Reshaping a minibinder against a RusA family endonuclease

The surface this binder covers is a stretch of helix, with neighbouring loops, on a RusA family crossover junction endodeoxyribonuclease from Clostridium botulinum. The 94-residue minibinder meets it mainly with its third and fourth helices.

Target sequence: MKLEINGQELTHWETGKLIKRLPGMNDIVKESKKGRGCYQPYSKMKQYYQTIIYSKAVKLPGFNKVNITIDWYEPNAKRDIDNITAGSKFILDALVKASIIQDDSQKFVKALYHNIHIDKKNPRIEVTLKE

Starting binder: QKKNLSEFSDRIFEVLDAAFEKGSIKKKALKLLKKNIKKALKKYEKTEDEDDRDSLFVAGVFRAWIDATKRGGIDDEEAEAFQEAILEILEQLL

Here is the predicted structure of the unmutated complex.
Amino acid sequence: MKLEINGQELTHWETGKLIKRLPGMNDIVKESKKGRGCYQPYSKMKQYYQTIIYSKAVKLPGFNKVNITIDWYEPNAKRDIDNITAGSKFILDALVKASIIQDDSQKFVKALYHNIHIDKKNPRIEVTLKE
Amino acid sequence: QKKNLSEFSDRIFEVLDAAFEKGSIKKKALKLLKKNIKKALKKYEKTEDEDDRDSLFVAGVFRAWIDATKRGGIDDEEAEAFQEAILEILEQLL
């Protein structure tokens, strides 16, 4: 089963500008160090992307035990692989919230594979779940 | 496939009104949220089709929420409740 998140659906969580990718580790660290009262930027960033991914994932069937492959089609080559793949946090959390997997522990997720591609014309994220 | 997004926005407004009645959201923040959610609905109605249209609407609603929390007048605990309300409504409409 396959979930596709198109780059056209990936806008900046504060500004709405098209960014065509998920936040990475550098974004997560930067926003985690900010906050004022009810405005906690990392918490809002997390909710934003989890809900976008949830709206796509809710159409999938549930799985008991899976291997997950994430194919990252980046718009350019600027981000390092560890920065990119930190974005899997939003994907896994959304899959759990949508009850596609029970949780992301080793009991239910056997493996998590990452493949990085560059596709300037059609940036996107493809998530494949296989039992 | 057309979604009944006026029902979606009405149910979101019910959640926001309940938060206002218990004092968790201030009047100015409530008005701003409702205004910007209505804007997101109008944009959805004008957007050409694609699966992207639904997710872009949800994104617009969340950006309105994020902007309102940044400006103040919303208790911190409402962020999780708002997300959960959106998720429940999405499950019922999809």
């Amino acid at each position: 089963m396959k979930l596709e998140i198109n780059g056209q659906e990936l806008t900046h969580w504060e500004t709405g500008k098209l960014i065509k990718r998920l936040p990475g580790m550098n974004d997560i660290v930067k926003e985690s160090k900010k906050g004022r009262g009810c405005y906690q930027p990392y918490s809002k960033m997390k909710q934003y992307y989890q809900t976008i991914i949830y709206s796509k994932a809710v159409k999938l069937p549930g799985f008991n035990k899976v291997n997950i492959t994430i194919d990252w089609y980046e718009p350019n080559a600027k981000r390092d692989i560890d920065n990119i793949t930190a974005g899997s946090k939003f994907i896994l959390d959304a899959l759990v919230k949508a009850s596609i997997i029970q949780d992301d522990s080793q009991k239910f997720v056997k493996a998590l594979y990452h493949n990085i591609h560059i596709d300037k014309k059609n940036p996107r994220i493809e998530v494949t779940l296989k039992e | 496939q057309k979604k009944n997004l006026s029902e979606f926005s009405d149910r979101i407004f019910e959640v926001l009104d309940a938060a206002f009645e218990k004092g968790s959201i201030k009047k100015k923040a409530l008005k701003l949220l409702k205004k910007n959610i209505k804007k997101a609905l109008k944009k959805y109605e004008k957007t050409e089709d694609e699966d992207d249209r639904d997710s872009l609407f949800v994104a617009g609603v969340f950006r309105a929420w994020i902007d309102a929390t940044k400006r103040g007048g919303i208790d911190d605990e409402e962020a999780e409740a708002f997300q959960e309300a959106i998720l429940e409504i999405l499950e019922q409409l999809l």

Every structure and binding effect here is computed, and none is measured. Each design changes the template, meaning the best binder so far, and is compared with it. The template stays unless a replacement is noted.

What do I74W and L94F do to binding? They are predicted to weaken it. Binder loop position 74 only grazes target C38 either way, while the terminal F94 keeps target V58 and adds K59. Binder R63, however, loses its hydrogen bond to target Y48. Neither change can be blamed alone.

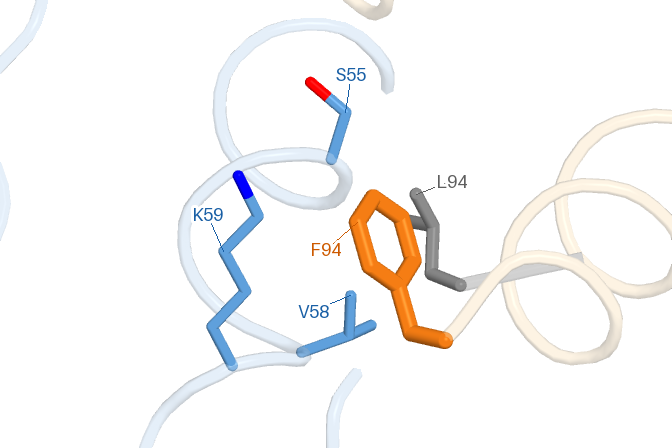
L94F near target S55, V58 and K59, with the old side chain gray, the new one orange and target residues blue. Only one of the repeated predictions is pictured each time, with dashes for its possible hydrogen bonds; the text counts only contacts that most of the models share.

Are A59L and D76H favourable together? They are neutral in the prediction. On helix 3, leucine rests against target Y48 and I52 as alanine does. On helix 4, histidine gives up aspartate's hydrogen bond to the target's C38 backbone. The two effects could be small or could cancel.

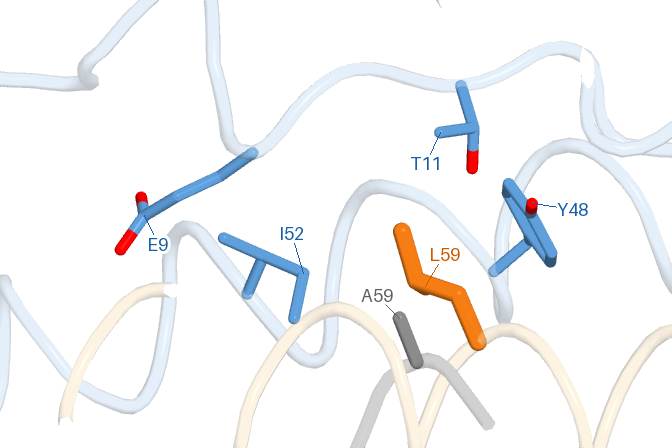
A59L with target E9, T11, Y48 and I52.

Does D75A damage the interface? No, predicted binding holds. This binder loop position has no lasting target contact with either side chain, which probably makes its charge dispensable.

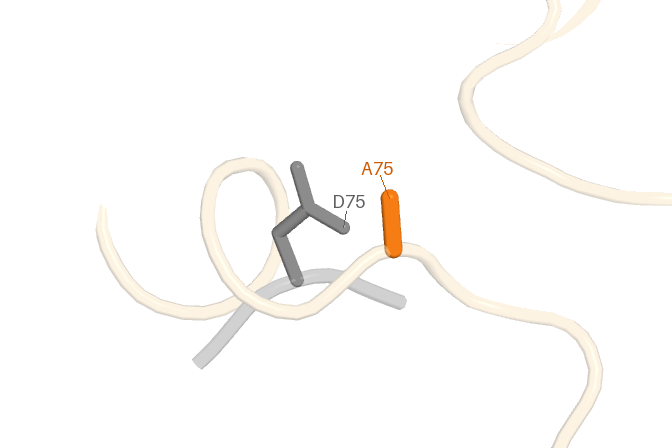
D75A, with no target residue close enough to draw.

What does A79S do to binding? It greatly strengthens predicted binding. Alanine on helix 4 only brushes target K44 and Q47, whereas serine hydrogen-bonds to K44. Binder D51 also gains a salt bridge to target K59. Reaching K44 may help seat the binder. This design becomes the template.

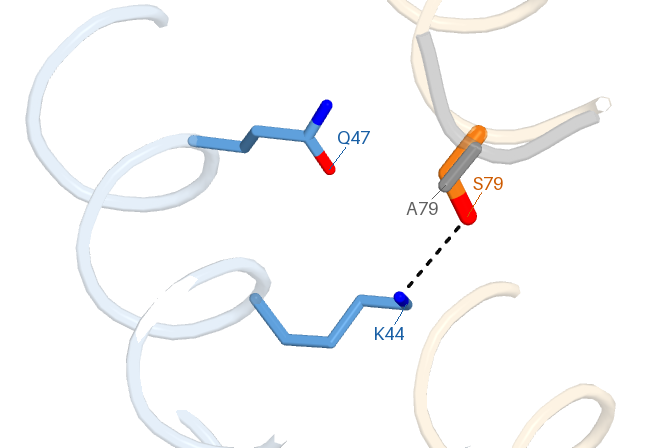
A79S with target K44 and Q47.

Is I66W a favourable change? No, the model finds it strongly unfavourable. Isoleucine on helix 3 nestles among target W13, Y39, K44 and Y48. Tryptophan reaches E14 but loses both tyrosines, and binder K70 loses its salt bridge to target E14. The ring is probably too bulky here.

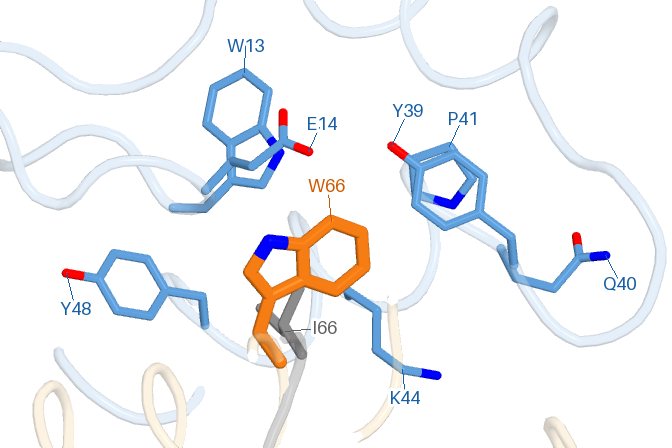
I66W with target W13, E14, Y39, K44 and Y48.

Does F62Y harm the interface? Yes, binding is expected to suffer. Phenylalanine on helix 3 lies against target Y48 and T51. Tyrosine hydrogen-bonds to target Q47 but leaves T51, and the binder's polar links to target K59 and N6 vanish. Accommodating the hydroxyl may shift the helix.

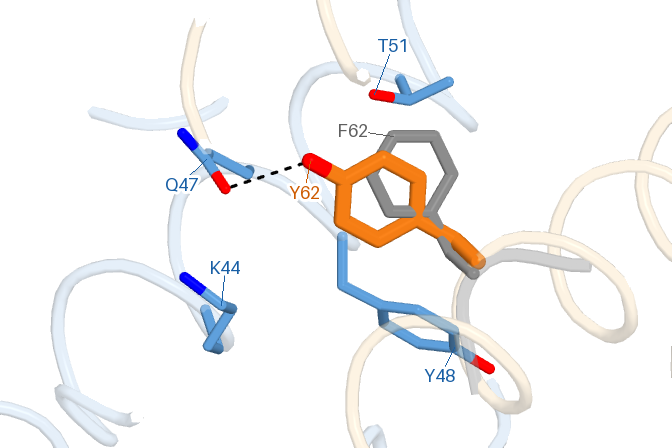
F62Y with target K44, Q47, Y48 and T51.

How does V58H affect binding? It sharply weakens it in the model. The binder's valine on helix 3 sits against target T51, while histidine only skims target T51 and S55. Binder R63 also loses its hydrogen bond to target T11. A compact, nonpolar group seems to fit better.

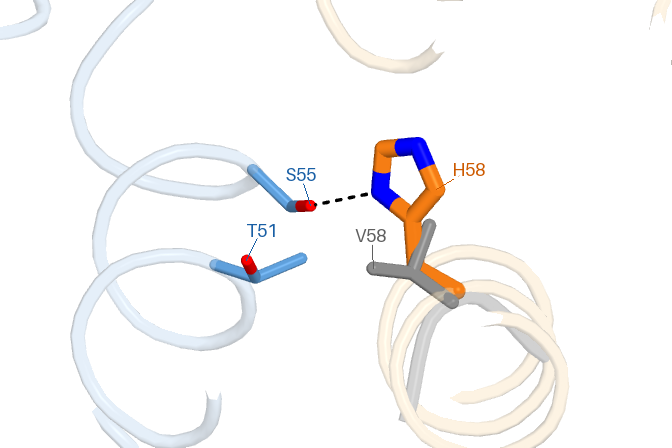
V58H with target T51 and S55.

Is L56S good for binding? No, it is predicted to be unfavourable. Leucine on helix 3 lightly touches target Q8 and E9, and serine makes no steady contact. Binder links to target N6 and K59 also go. So light a contact hardly explains the result, though serine's weaker helix preference might.

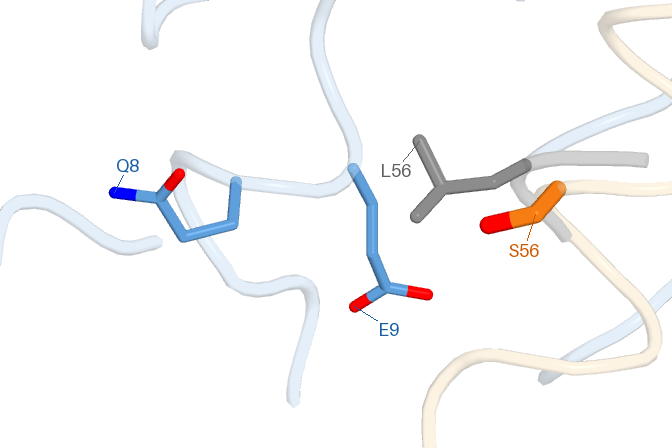
L56S with target Q8 and E9.

Does Q83N damage the interface? Yes, predicted binding suffers badly. Glutamine on helix 4 leans on target Q47 and hydrogen-bonds to Q50 and T51. Asparagine bonds only to Q47. It offers the same amide one carbon shorter, so reach appears to matter.

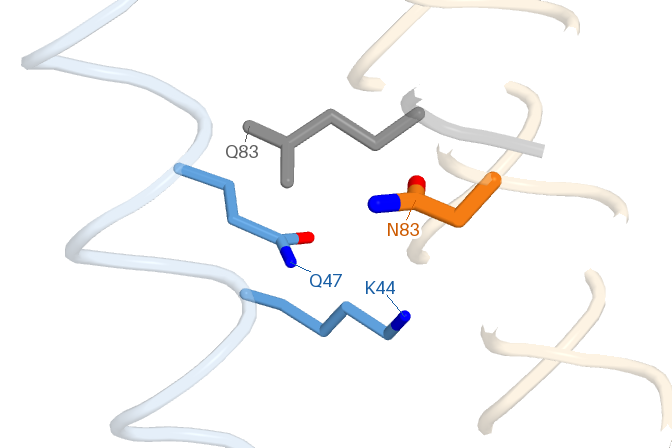
Q83N with target K44 and Q47, the old binder laid onto the new pose.

What do S55T and A59F do to binding? They greatly weaken predicted binding. In the template, binder S55 hydrogen-bonds to target E9, and A59 fits against target Y48 and I52. With both helix 3 changes, no reliable bound arrangement emerges, so new contacts cannot be read. Crowding by the phenylalanine is one possibility.

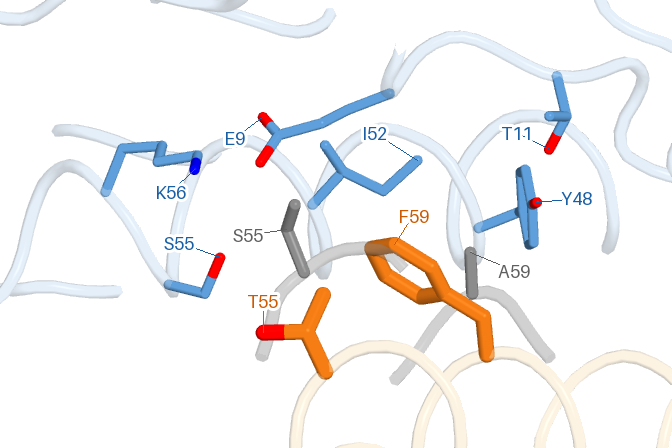
S55T and A59F with target E9, Y48, I52 and K56.

Is F62S a favourable change? No, the computed effect is strongly unfavourable. Serine keeps target Y48 but loses T51, and neighbouring binder A59 slips off Y48. Together with the tyrosine result, this suggests that the site prefers a large, wholly nonpolar side chain.

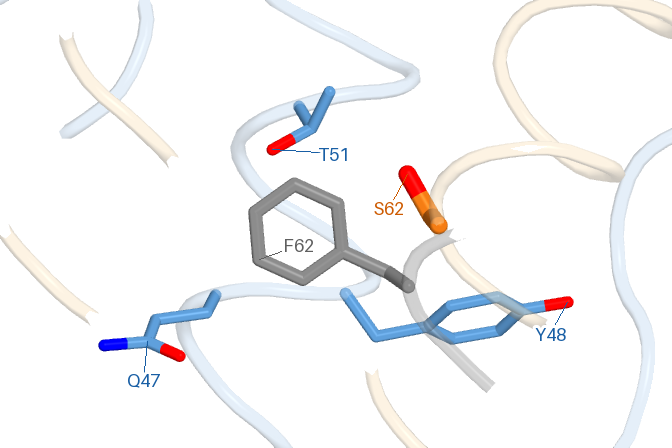
F62S with target Q47, Y48 and T51.

Do S55T and L87M harm the interface? No, they are predicted to benefit binding. Threonine keeps the hydrogen bond to target E9 and adds close contact with it. On helix 4, methionine retains target Y54 and trades T51 for K97. Either could supply the gain, and this design becomes the template. Since threonine is tolerated here, A59F looks the likelier cause of the earlier pair's result.

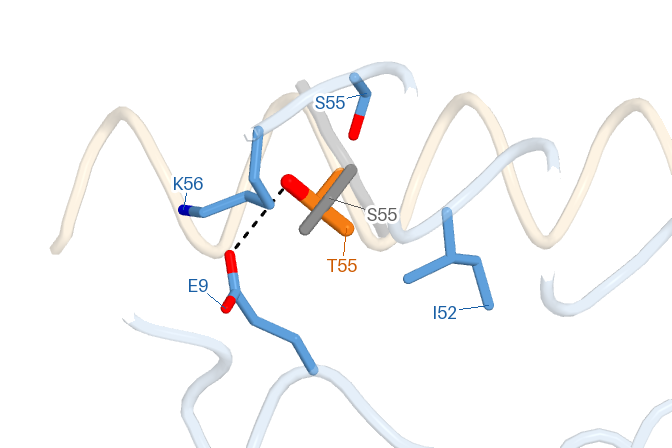
S55T with target E9, I52, S55 and K56.

What does S79D do to binding? Nothing notable, according to the prediction. The hydrogen bond to target K44 becomes a salt bridge. An exposed charge pair competes with water, which may explain why it brings no gain.

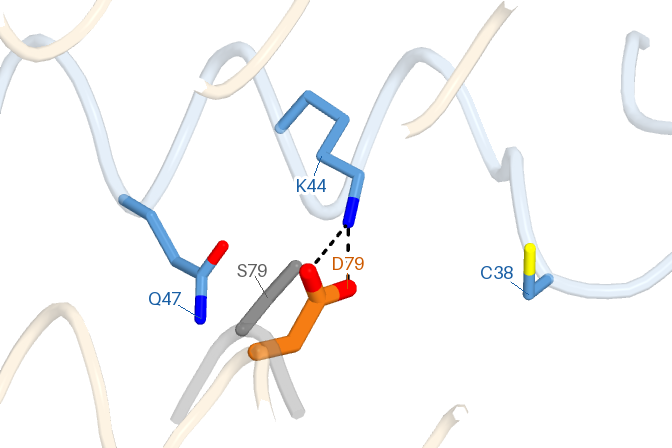
S79D with target C38, K44 and Q47.

Are Q83N and M87E favourable together? No, they are strongly unfavourable in the model. Asparagine again loses target Q50 and T51. Glutamate forms a salt bridge with target K97 and a hydrogen bond to Q47, but leaves Y54. Q83N is costly alone, so glutamate's share is uncertain.

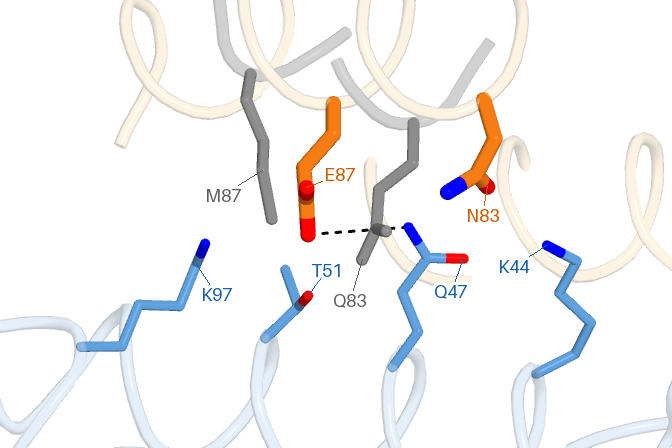
Q83N and M87E with target K44, Q47, T51 and K97, the old binder laid onto the new pose.

Do D76E and E80N damage the interface? Yes, binding is expected to suffer. On helix 4, D76 touches target C38 and pairs with K44, while the longer glutamate loses that bridge and only grazes C38. Position 80 goes from brushing target Q47 to hydrogen-bonding with it. The lost bridge may matter, but the changes are not separated.

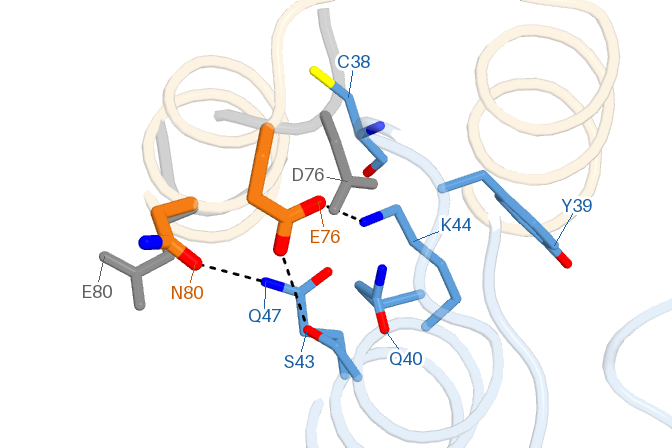
D76E and E80N with target C38, Y39, K44 and Q47.

What does S79M do to binding? Predicted binding holds steady. Methionine lies along target K44 instead of hydrogen-bonding to it. Serine, aspartate and methionine fare alike, so contact with this lysine seems more important than any particular bond.

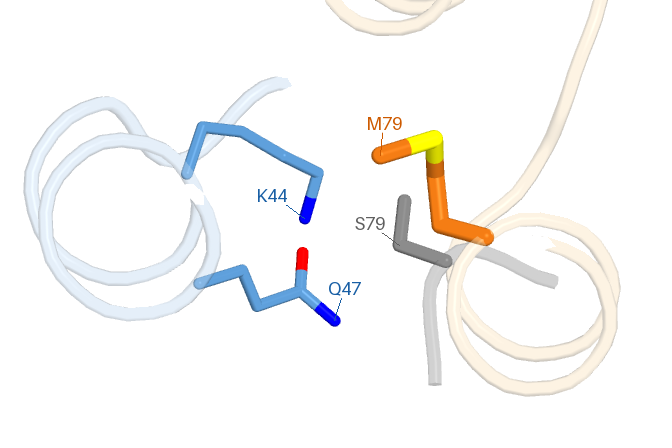
S79M with target K44 and Q47.

Is D51Q a favourable change? It is neutral in the model. This helix 3 position gives up its salt bridge to target K59 and rests against target K56 instead. The bridge therefore appears replaceable, and its loss probably does not explain the earlier weaker designs by itself.

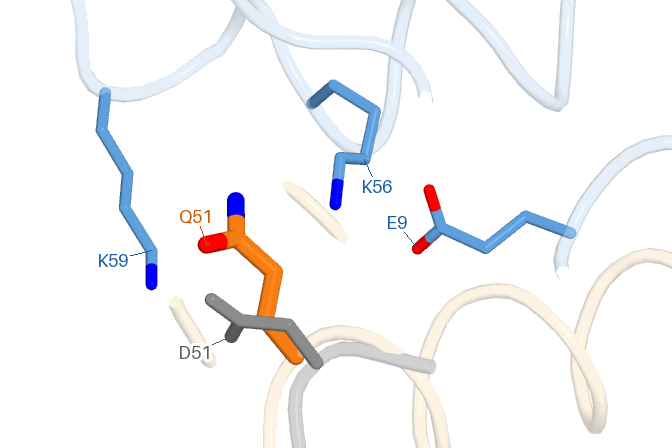
D51Q with target E9, K56 and K59.

Does K70D harm the interface? Yes, predicted binding suffers greatly. Lysine on helix 3 pairs with target E14 and lies against Y39. Aspartate does neither, only grazing target K44, and binder I66 and T69 also lose Y39. Both length and positive charge probably count here.

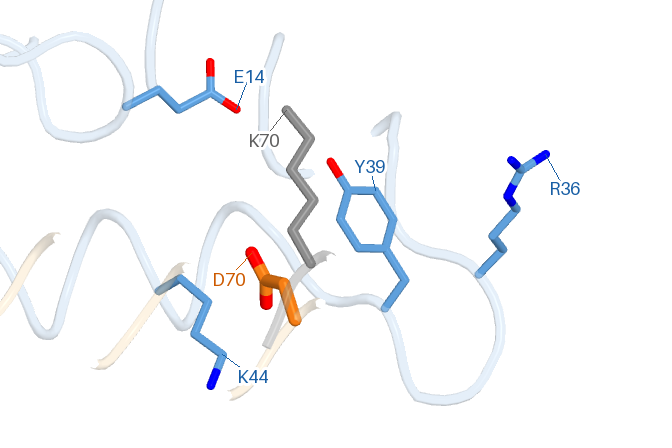
K70D with target E14, R36, Y39 and K44.

What does D52R do to binding? It is predicted to strengthen it. Aspartate on helix 3 hydrogen-bonds to target N6 but sits near the similarly charged E9. Arginine keeps the N6 bond and lies against target Q8 and E9. No salt bridge forms, so relief of repulsion and added contact are the likely benefits. This design becomes the template.

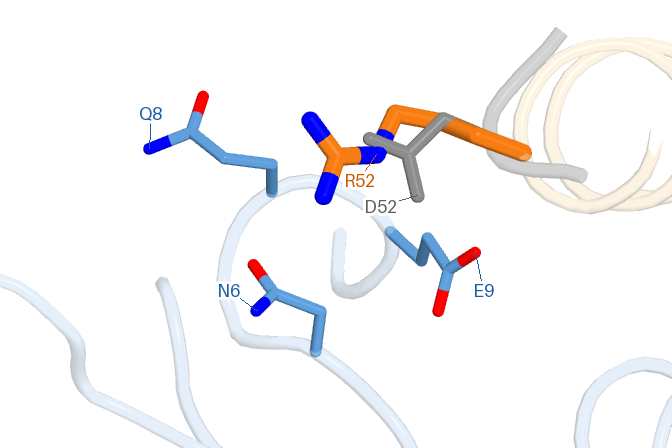
D52R with target N6, Q8 and E9.

That template is the best design overall, carrying D52R, S55T, A79S and L87M. Its modelled interface is confident, and it is predicted to bind far better than the starting binder.

Final binder: QKKNLSEFSDRIFEVLDAAFEKGSIKKKALKLLKKNIKKALKKYEKTEDEDRRDTLFVAGVFRAWIDATKRGGIDDEESEAFQEAIMEILEQLL

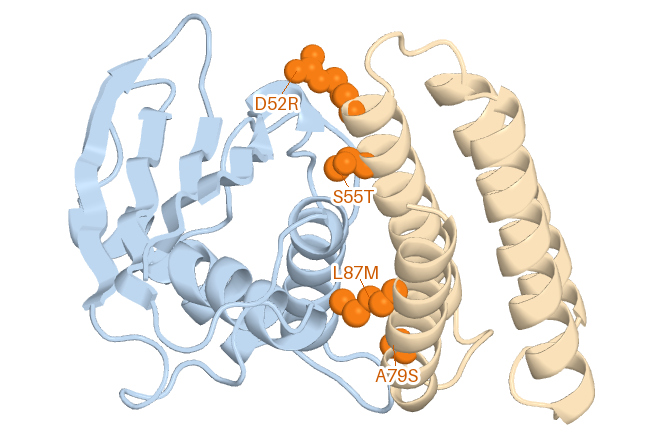
The final complex, with the target pale blue, the binder pale orange and side chains that differ from the start as orange spheres.

For this target, the predictions favor a closely fitted nonpolar core on binder helix 3: valine at 58, alanine or perhaps leucine at 59, phenylalanine at 62 and isoleucine at 66, covering the region around target W13, Y48 and I52. Beside the target's acidic E9 and E14, they favor long positive side chains, with arginine at binder 52 and lysine at 70. Binder R63, never varied, hydrogen-bonds to target T11 and Y48.

On helix 4, the predictions favor glutamine at 83 to reach target Q50 and T51, and a residue at 79 that engages target K44. Threonine at 55 and methionine at 87 are favored as a pair, and leucine is worth keeping at 56. Binder positions 51 and 75 look forgiving. The things to avoid are bulky rings at 58, 66 and probably 59, hydroxyl-bearing replacements at 62, a shorter amide at 83, and acids facing the target's glutamates.